# Fitting an antibody around a loop tryptophan

A tryptophan on a surface loop is the landmark of this site on beta-1,4-N-acetylgalactosaminyltransferase bre-4-like isoform X1, from Cydia pomonella. Our binder is an antibody Fv, numbered sequentially along each chain. Every structure and binding verdict here comes from computation, not experiment.

Target: MKQHMEYGIFIIEQAGTHPFNRGQLMNVGFLESQKMGSWECFIFHDVDLLPLDRRNLYQCGEQPRHLAAAVDTWDFKLPYDNLFGGVTAITLKQFKKVNGFSNRYWGWGGEDDDMFRRLWMMGYRITRYNMSVARYAMLRHSEAVPNPKRIHHLTRTKKKFKEDGLSSLKHVVIKRNLHQLYKHIIVNLKWEVDNIELLYLANMLFGDKL

Starting design: VH: QVQLQQSGPELVRPGASVKMSCKASGYTFIGSYMHWVKQRPGQALEWIGMIAVRKDAETLNQKFRGKATLNVDKSSNTAYMQLSSLTSEDSAVYYCARLFQGNFYWGQGTTLTVSS VL: DIQMTQSPASLSASVGETVTITCRASENIMNYLTWYQQKQGKSPQLLVYNANKLGEGVPSRFSGSGSGTQFSLKINSLQPEDFGGYFCQHQFGLISTFGGGTKLEVK

Predicted structure:
Amino acid sequence: MKQHMEYGIFIIEQAGTHPFNRGQLMNVGFLESQKMGSWECFIFHDVDLLPLDRRNLYQCGEQPRHLAAAVDTWDFKLPYDNLFGGVTAITLKQFKKVNGFSNRYWGWGGEDDDMFRRLWMMGYRITRYNMSVARYAMLRHSEAVPNPKRIHHLTRTKKKFKEDGLSSLKHVVIKRNLHQLYKHIIVNLKWEVDNIELLYLANMLFGDKL
Amino acid sequence: QVQLQQSGPELVRPGASVKMSCKASGYTFIGSYMHWVKQRPGQALEWIGMIAVRKDAETLNQKFRGKATLNVDKSSNTAYMQLSSLTSEDSAVYYCARLFQGNFYWGQGTTLTVSS
Amino acid sequence: DIQMTQSPASLSASVGETVTITCRASENIMNYLTWYQQKQGKSPQLLVYNANKLGEGVPSRFSGSGSGTQFSLKINSLQPEDFGGYFCQHQFGLISTFGGGTKLEVK
């Protein structure tokens, strides 16, 4: 039986006041971890998910793997077949071939669906462990009620993914906290919004009526 | 058993706003996605948008940005849609639908009539 | 944006006949295509998902086929309860798009 694998744990924190950008943070994690070791398998992990079955091995295969397929808040069933969010395993080769995640998804949602499409277009097919194995619990958030004005999720007009991803990532590392068990990296992400998205954001923040 | 119970018919004047509800039961609401769909009499279904309940985060069809606003009340398992600046083109049946296992599971619909 | 073109818009047929309804997507949507039945005054009901898989309790006279950009719903040996509306839908992640619909009427 396999007993140990070399691993590193990287926590990437977004500084500033711009909307959360999961895709850019995952790209930062990839680039910064490569500075600290020769990693061949990447587990992109939402911090609020807990695995419920030991057979759900955190390792890569020939195809990209969706690990968090059966989450308790979805009654342990997929909400849709192309879901590639939560916890995923992607090799160095796979991640580079698709140019990482898109940098253009600010706020919740969309970047995981974009990654699914990138992988599919490059000839990859998503794999999953059995739904009885791929079980996760979603940690309950204790945060306050959201602000009455909400930030709309932005879905950008498609660009070729070769122009949007690792090749176009711009970030500034503010701090690296190098602990023995994990590395904590705090970064500023460059805010890039086209004119159409800026119009939508201004409309949402300032309102046009009602 | 899973149920989506929508609010009753609405008759409103042009220029007004309306807020309709969709109460969910029989499944874990907090982790779900709720979609809204418009259907004018004798016409095709139009996707309005969706809201991710846990995040209280909406994604709207561009056609409905500025027209529709989606909200949830997590404590009452209820999704809401508000339509603003109503015109006769907004007269339709509006459905809420749960996305589960890649498919929509529909409420019974709310009829909106916009009349002077 | 992906557009779904459904044909025919209306179709007349007799009980016992076999009919086919088609949907075309403006780009490759893999197998993410769903068929619904909608009776007048009612909400849609699932028939076929992932292009060719029958929903729970759906009679075997219904079948779906296709992938990529071309999809079909086939109804073998029509029954009286099969007359009504039929819609295709593309559902991918957070985005949904519907076809124009087909009204199936008794001849």
């Amino acid at each position: 039986m396999k007993q140990h694998m070399e691993y590193g744990i990287f926590i990437i924190e977004q500084a500033g006041t711009h909307p959360f950008n999961r895709g850019q943070l995952m790209n930062v994690g990839f680039l910064e971890s490569q500075k600290m070791g020769s990693w061949e398998c990447f587990i992109f992990h939402d911090v609020d998910l807990l695995p419920l079955d030991r057979r759900n091995l955190y390792q890569c295969g020939e195809q990209p793997r969706h690990l968090a397929a059966a989450v308790d808040t979805w009654d342990f069933k997929l909400p849709y077949d192309n879901l590639f969010g939560g916890v995923t395993a992607i090799t160095l080769k796979q991640f580079k071939k698709v140019n990482g995640f898109s940098n253009r998804y600010w706020g919740w949602g969309g970047e995981d669906d974009d990654m699914f499409r990138r992988l599919w277009m490059m000839g990859y097919r998503i794999t999953r462990y059995n739904m009885s194995v791929a079980r996760y619990a979603m940690l309950r958030h204790s945060e306050a009620v959201p602000n009455p004005k909400r930030i709309h999720h932005l879905t950008r007009t498609k660009k070729k993914f070769k122009e949007d991803g690792l090749s176009s990532l711009k970030h500034v590392v503010i701090k690296r906290n190098l602990h023995q068990l994990y590395k904590h990296i705090i970064v500023n992400l460059k805010w890039e919004v086209d004119n159409i998205e800026l119009l939508y954001l201004a409309n949402m923040l300032f309102g046009d009526k009602l | 058993q899973v149920q989506l119970q929508q609010s009753g018919p609405e008759l409103v004047r042009p220029g007004a706003s309306v807020k309709m509800s969709c109460k969910a039961s029989g499944y874990t609401f907090i982790g779900s996605y709720m979609h809204w769909v418009k259907q004018r009499p004798g016409q095709a279904l139009e996707w309005i948008g969706m809201i991710a309940v846990r995040k209280d985060a909406e994604t709207l069809n561009q056609k409905f940005r500025g027209k529709a606003t989606l909200n949830v009340d997590k404590s009452s398992n209820t999704a809401y849609m508000q339509l603003s600046s109503l015109t006769s083109e907004d007269s339709a049946v509006y459905y809420c639908a749960r996305l589960f296992q890649g498919n929509f599971y529909w409420g019974q619909g709310t009829t909106l009539t916009v009349s002077s | 944006d992906i557009q779904m073109t459904q044909s025919p818009a209306s179709l007349s047929a007799s009980v016992g006949e076999t009919v086919t309804i088609t949907c075309r997507a403006s780009e490759n949507i893999m197998n993410y295509l769903t068929w619904y039945q909608q009776k007048q005054g009612k909400s849609p009901q699932l028939l076929v998902y992932n292009a060719n898989k029958l929903g729970e309790g759906v009679p075997s006279r219904f079948s779906g086929s296709g992938s990529g950009t071309q999809f079909s719903l086939k109804i073998n040996s029509l029954q009286p309860e099969d007359f009504g509306g039929y819609f295709c839908q593309h559902q991918f992640g957070l985005i949904s798009t519907f076809g124009g619909g087909t009204k199936l009427e008794v001849k």

That tryptophan is target W108, initially touched by heavy Y33, A52, K55 and A57 and light L94. The starting design is our first lead.

## 1. Heavy 33 and 56

Q: What happens with heavy Y to F at position 33 and D to N at position 56?

A: Predicted binding is sharply reduced, with no reliable placement on the target. In the lead, Y33 in CDR-H1 rests against target P79 and W108, while the D56 backbone in CDR-H2 hydrogen-bonds to target R150. The changes remove a hydroxyl and a negative charge; either could matter.

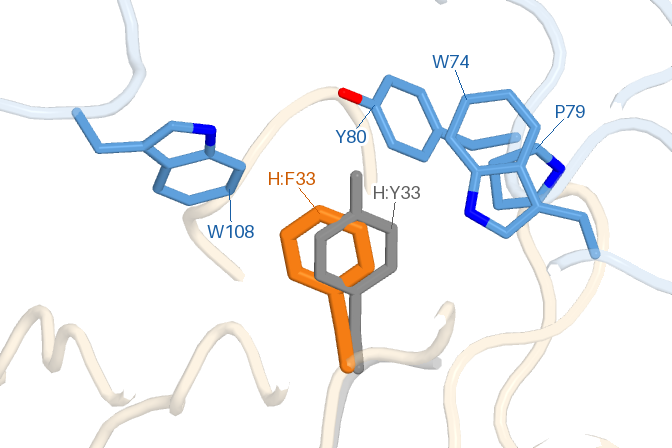
Heavy Y to F at position 33, overlaid on the lead's pose near target P79 and W108, with old side chains gray, new ones orange and target residues blue. These views use one predicted model apiece and draw its polar contacts as dashes; the text goes by what most predictions agree on, which may be fewer bonds.

## 2. Light 30, 32 and 92

Q: What about light M to F at position 30, Y to S at position 32 and F to P at position 92?

A: The design ranks far lower, and its pose is uncertain. M30 ordinarily meets target W120, while Y32 and F92 share target N82 and F116. Removing both rings plausibly leaves this patch poorly covered.

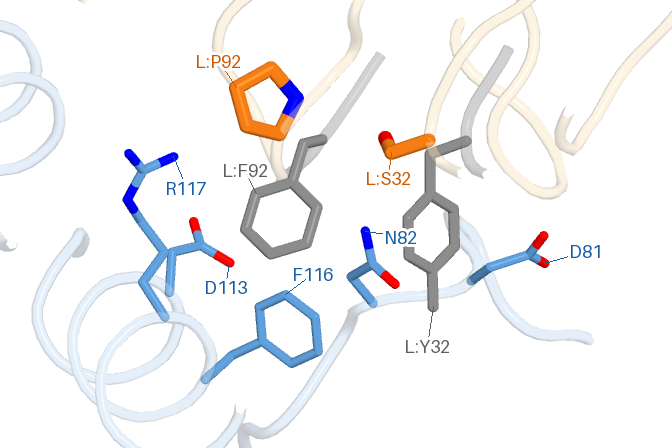
Light F to P at position 92 and Y to S at position 32, near target N82 and F116.

## 3. Heavy 33 and 54

Q: How does heavy Y to F at position 33 fare with R to Y at position 54?

A: Predicted affinity is much lower, without a dependable pose. R54 in CDR-H2 had leaned on target M138. The change at 33 recurs from design 1, making it a suspect.

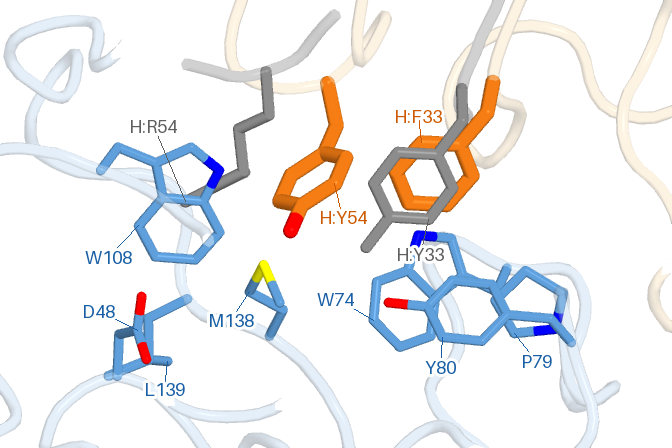
Heavy R to Y at position 54 and Y to F at position 33, near target M138 and W108.

## 4. Heavy 27 and 101, light 93

Q: Suppose we try heavy Y to A at position 27, heavy Q to L at position 101 and light G to S at position 93?

A: The model finds binding far less likely and cannot settle on a pose. In the lead, Y27 grazes target D75. Q101 in CDR-H3 lies against target K77 and pairs backbones with L78 and P79, while the G93 backbone bonds to target N82. New side chains might disturb those backbone fits.

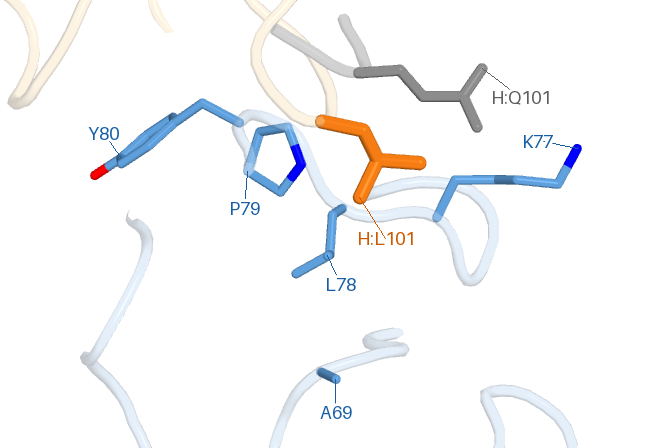
Heavy Q to L at position 101, overlaid on the lead's pose near target K77, L78 and P79.

## 5. Heavy 33 and 58

Q: And heavy Y to F at position 33 with E to T at position 58?

A: It ranks far lower, with no trustworthy pose. E58 only brushes target R150 and H152, so the more closely engaged position 33 seems the likelier cause.

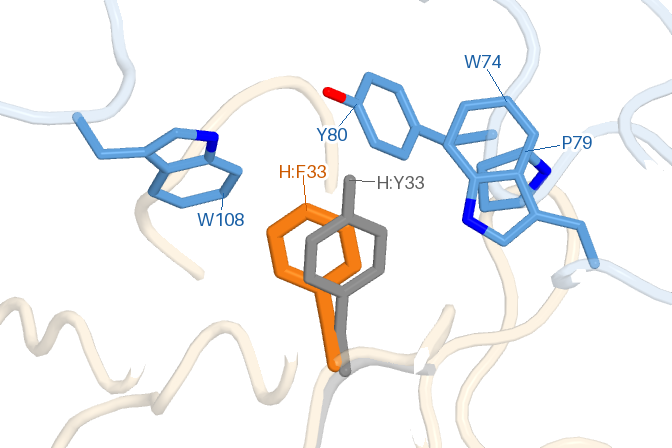
Heavy Y to F at position 33, overlaid on the lead's pose near target W74, P79 and W108.

## 6. Heavy 54, 56 and 58

Q: What comes of heavy R to Y at position 54, D to N at position 56 and E to T at position 58?

A: Predicted binding is improved, and all three carry forward. Y54 keeps the contact with target M138. N56 trades target R150 for a hydrogen bond to E143, an acid that would tend to repel aspartate. T58 skims target P146.

Heavy K55 gains a backbone bond to target A144 and heavy T59 bonds to R150, though light G93 loses its bond to N82. Each change previously accompanied F33, which strengthens the inference that the Y33 hydroxyl matters.

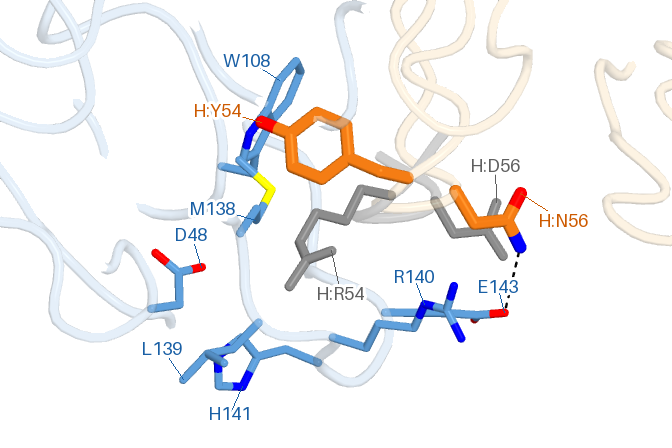
Heavy R to Y at position 54 and D to N at position 56, near target M138 and E143.

## 7. Heavy 99, light 27 and 30

Q: What follows from heavy L to M at position 99, light E to L at position 27 and light M to L at position 30?

A: Predicted affinity is lower. Heavy 99 still meets target Y80, and light 27 stays marginal beside target T155. L30 keeps target W120 but loses F116, perhaps because leucine has less reach than methionine. Light Y32 also loses its hydrogen bond to target D81.

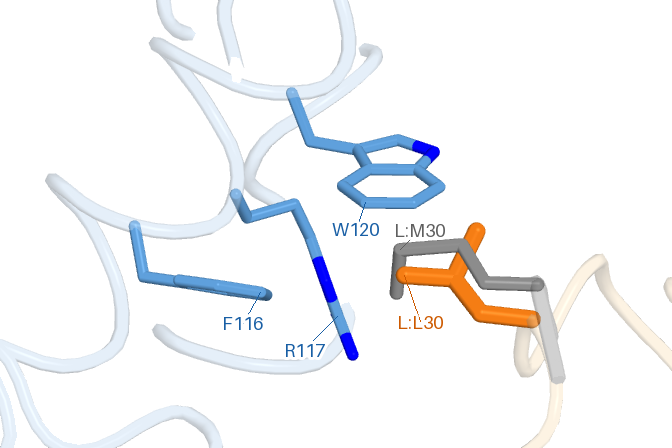
Light M to L at position 30, near target F116 and W120.

## 8. Heavy 59 and 99, light 32

Q: How about heavy T to E at position 59, heavy L to F at position 99 and light Y to R at position 32?

A: Predicted binding is greatly reduced, and the placement is unreliable. In the current lead, T59 contacts target R150 and I151, L99 meets Y80, and Y32 bonds to D81. Glutamate and arginine offer complementary charges on paper, but all three replacements are longer and may crowd the interface.

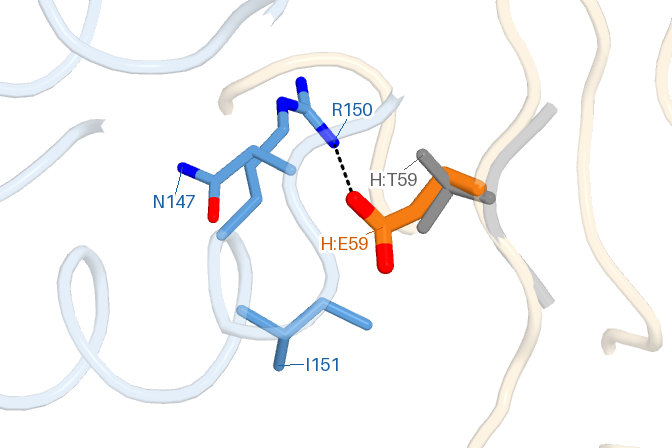
Heavy T to E at position 59, near target R150 and I151.

## 9. Heavy 31, light 27

Q: What do heavy G to F at position 31 and light E to Q at position 27 do?

A: The design ranks much lower, its pose unresolved. E27 hardly reaches target T155, whereas the G31 backbone bonds to target W74. A bulky ring may obstruct that close approach.

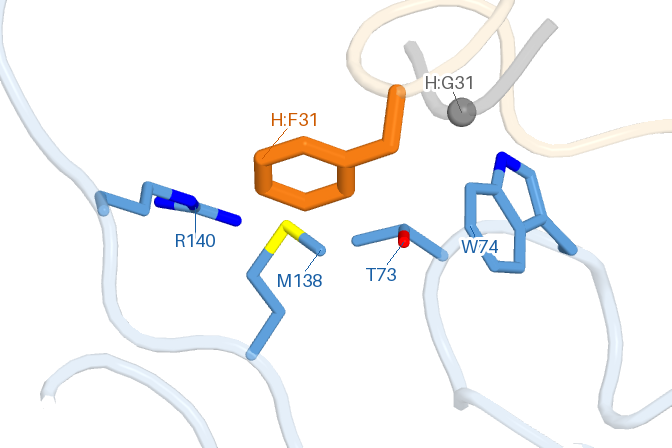
Heavy G to F at position 31, overlaid on the lead's pose near target T73 and W74.

## 10. Light 92, 94 and 95

Q: What if CDR-L3 takes light F to Y at position 92, L to G at position 94 and I to E at position 95?

A: Binding becomes far less likely, by the model, and no firm pose emerges. F92 had met target N82 and F116, L94 had met Y80 and W108, and I95 had met I151. Removing or polarizing these greasy side chains probably weakens the packing.

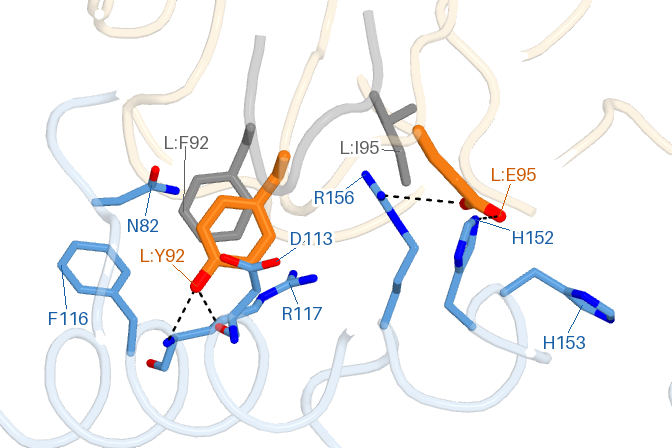
Light F to Y at position 92 and I to E at position 95, near target F116 and H153.

## 11. Heavy 27 and 102

Q: Where do heavy Y to W at position 27 and G to R at position 102 take us?

A: Predicted affinity is higher, making this the current lead. The changed residues' contacts do not explain why: W27 still just grazes target D75, and R102 gives up a backbone bond to target P79 for a faint touch on D81.

Elsewhere, heavy M50 gains target W108 and heavy Y54 gains T73 and W74. Heavy T28 loses T73, and heavy T59 loses its bond to R150.

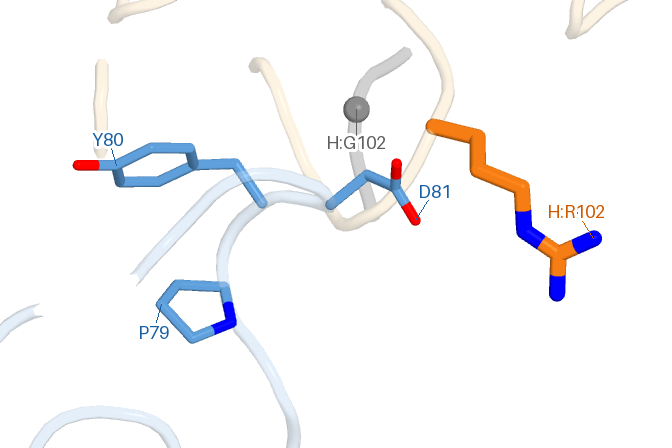
Heavy G to R at position 102, near target P79 and D81.

## 12. Heavy 33 and 54, light 32

Q: What results from heavy Y to F at position 33, heavy Y to R at position 54 and light Y to S at position 32?

A: It ranks far lower. F33 swaps target P79 for W108, and R54 swaps target W74 for H141. S32 makes no stable contact where tyrosine met target D81, N82 and F116. The result fits our suspicion of F33 but cannot isolate it.

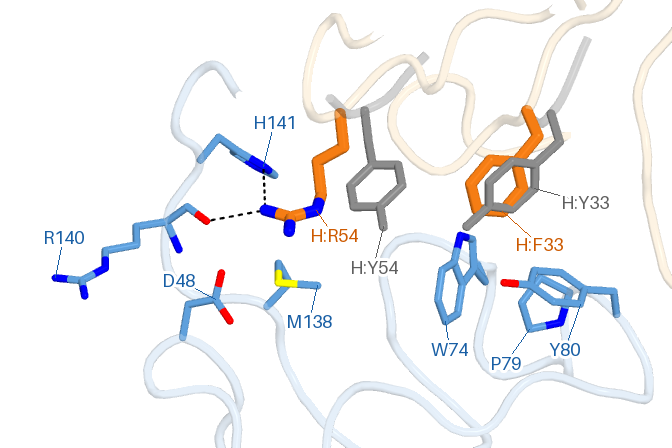
Heavy Y to R at position 54 and Y to F at position 33, near target W74, P79 and M138.

## 13. Light 28 and 93

Q: How do light N to Y at position 28 and G to T at position 93 fare?

A: Predicted binding is heavily reduced, leaving the pose in doubt. In the current lead, both use backbone hydrogen bonds, N28 to target R117 and G93 to target N82 and R150. As with serine in design 4, a side chain at 93 may not fit.

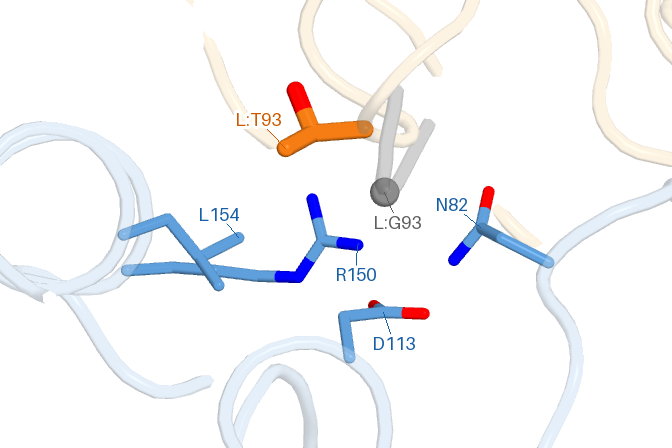
Light G to T at position 93, overlaid on the lead's pose near target N82 and R150.

## 14. Heavy 102, light 32

Q: What happens with heavy R to G at position 102 and light Y to L at position 32?

A: The design ranks higher, and both changes stay. G102 recovers its backbone bond to target P79, and heavy Q101 bonds to target L78 instead of D81. L32 only skims target D81 and N82, while light N50 now bonds to D81. Tyrosine is evidently replaceable here, though the gain could come from either change.

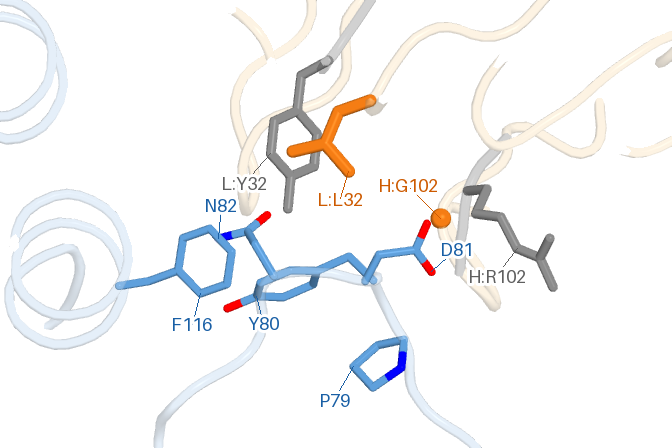
Light Y to L at position 32 and heavy R to G at position 102, near target P79 and D81.

## What this target wants

Design 14 is the overall best, ranking far above the start with a confidently predicted interface. It carries heavy W27, Y54, N56 and T58, plus light L32.

Final design: VH: QVQLQQSGPELVRPGASVKMSCKASGWTFIGSYMHWVKQRPGQALEWIGMIAVYKNATTLNQKFRGKATLNVDKSSNTAYMQLSSLTSEDSAVYYCARLFQGNFYWGQGTTLTVSS VL: DIQMTQSPASLSASVGETVTITCRASENIMNLLTWYQQKQGKSPQLLVYNANKLGEGVPSRFSGSGSGTQFSLKINSLQPEDFGGYFCQHQFGLISTFGGGTKLEVK

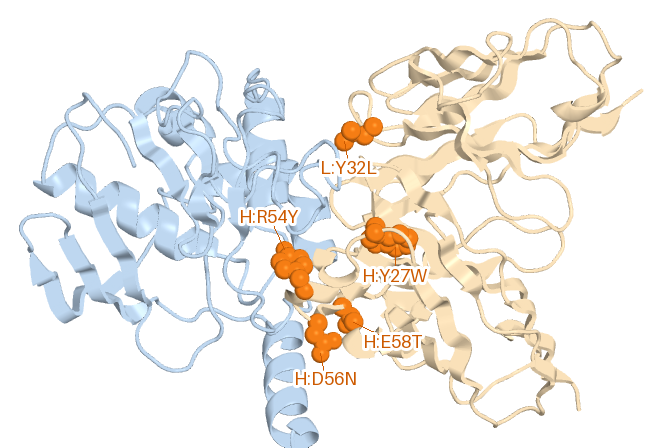
The whole final complex, with the target pale blue, the binder pale orange and side chains that differ from the start as orange spheres.

Although changes were always tested in groups, the predictions favor tyrosines at heavy 33 and 54 around target W74, and a neutral hydrogen-bonding side chain at heavy 56 facing target E143. Heavy Q101 and G102 supply backbone pairing with target L78 and P79.

On the light chain, they favor hydrophobic side chains: M30 and F92 against target F116, L94 against Y80 and W108, and I95 against I151.

The modelled results argue against phenylalanine at heavy 33, serine or arginine at light 32, and stripping the hydrophobic residues from CDR-L3. They also favor keeping glycine at heavy 31 and light 93, where the backbone itself meets the target.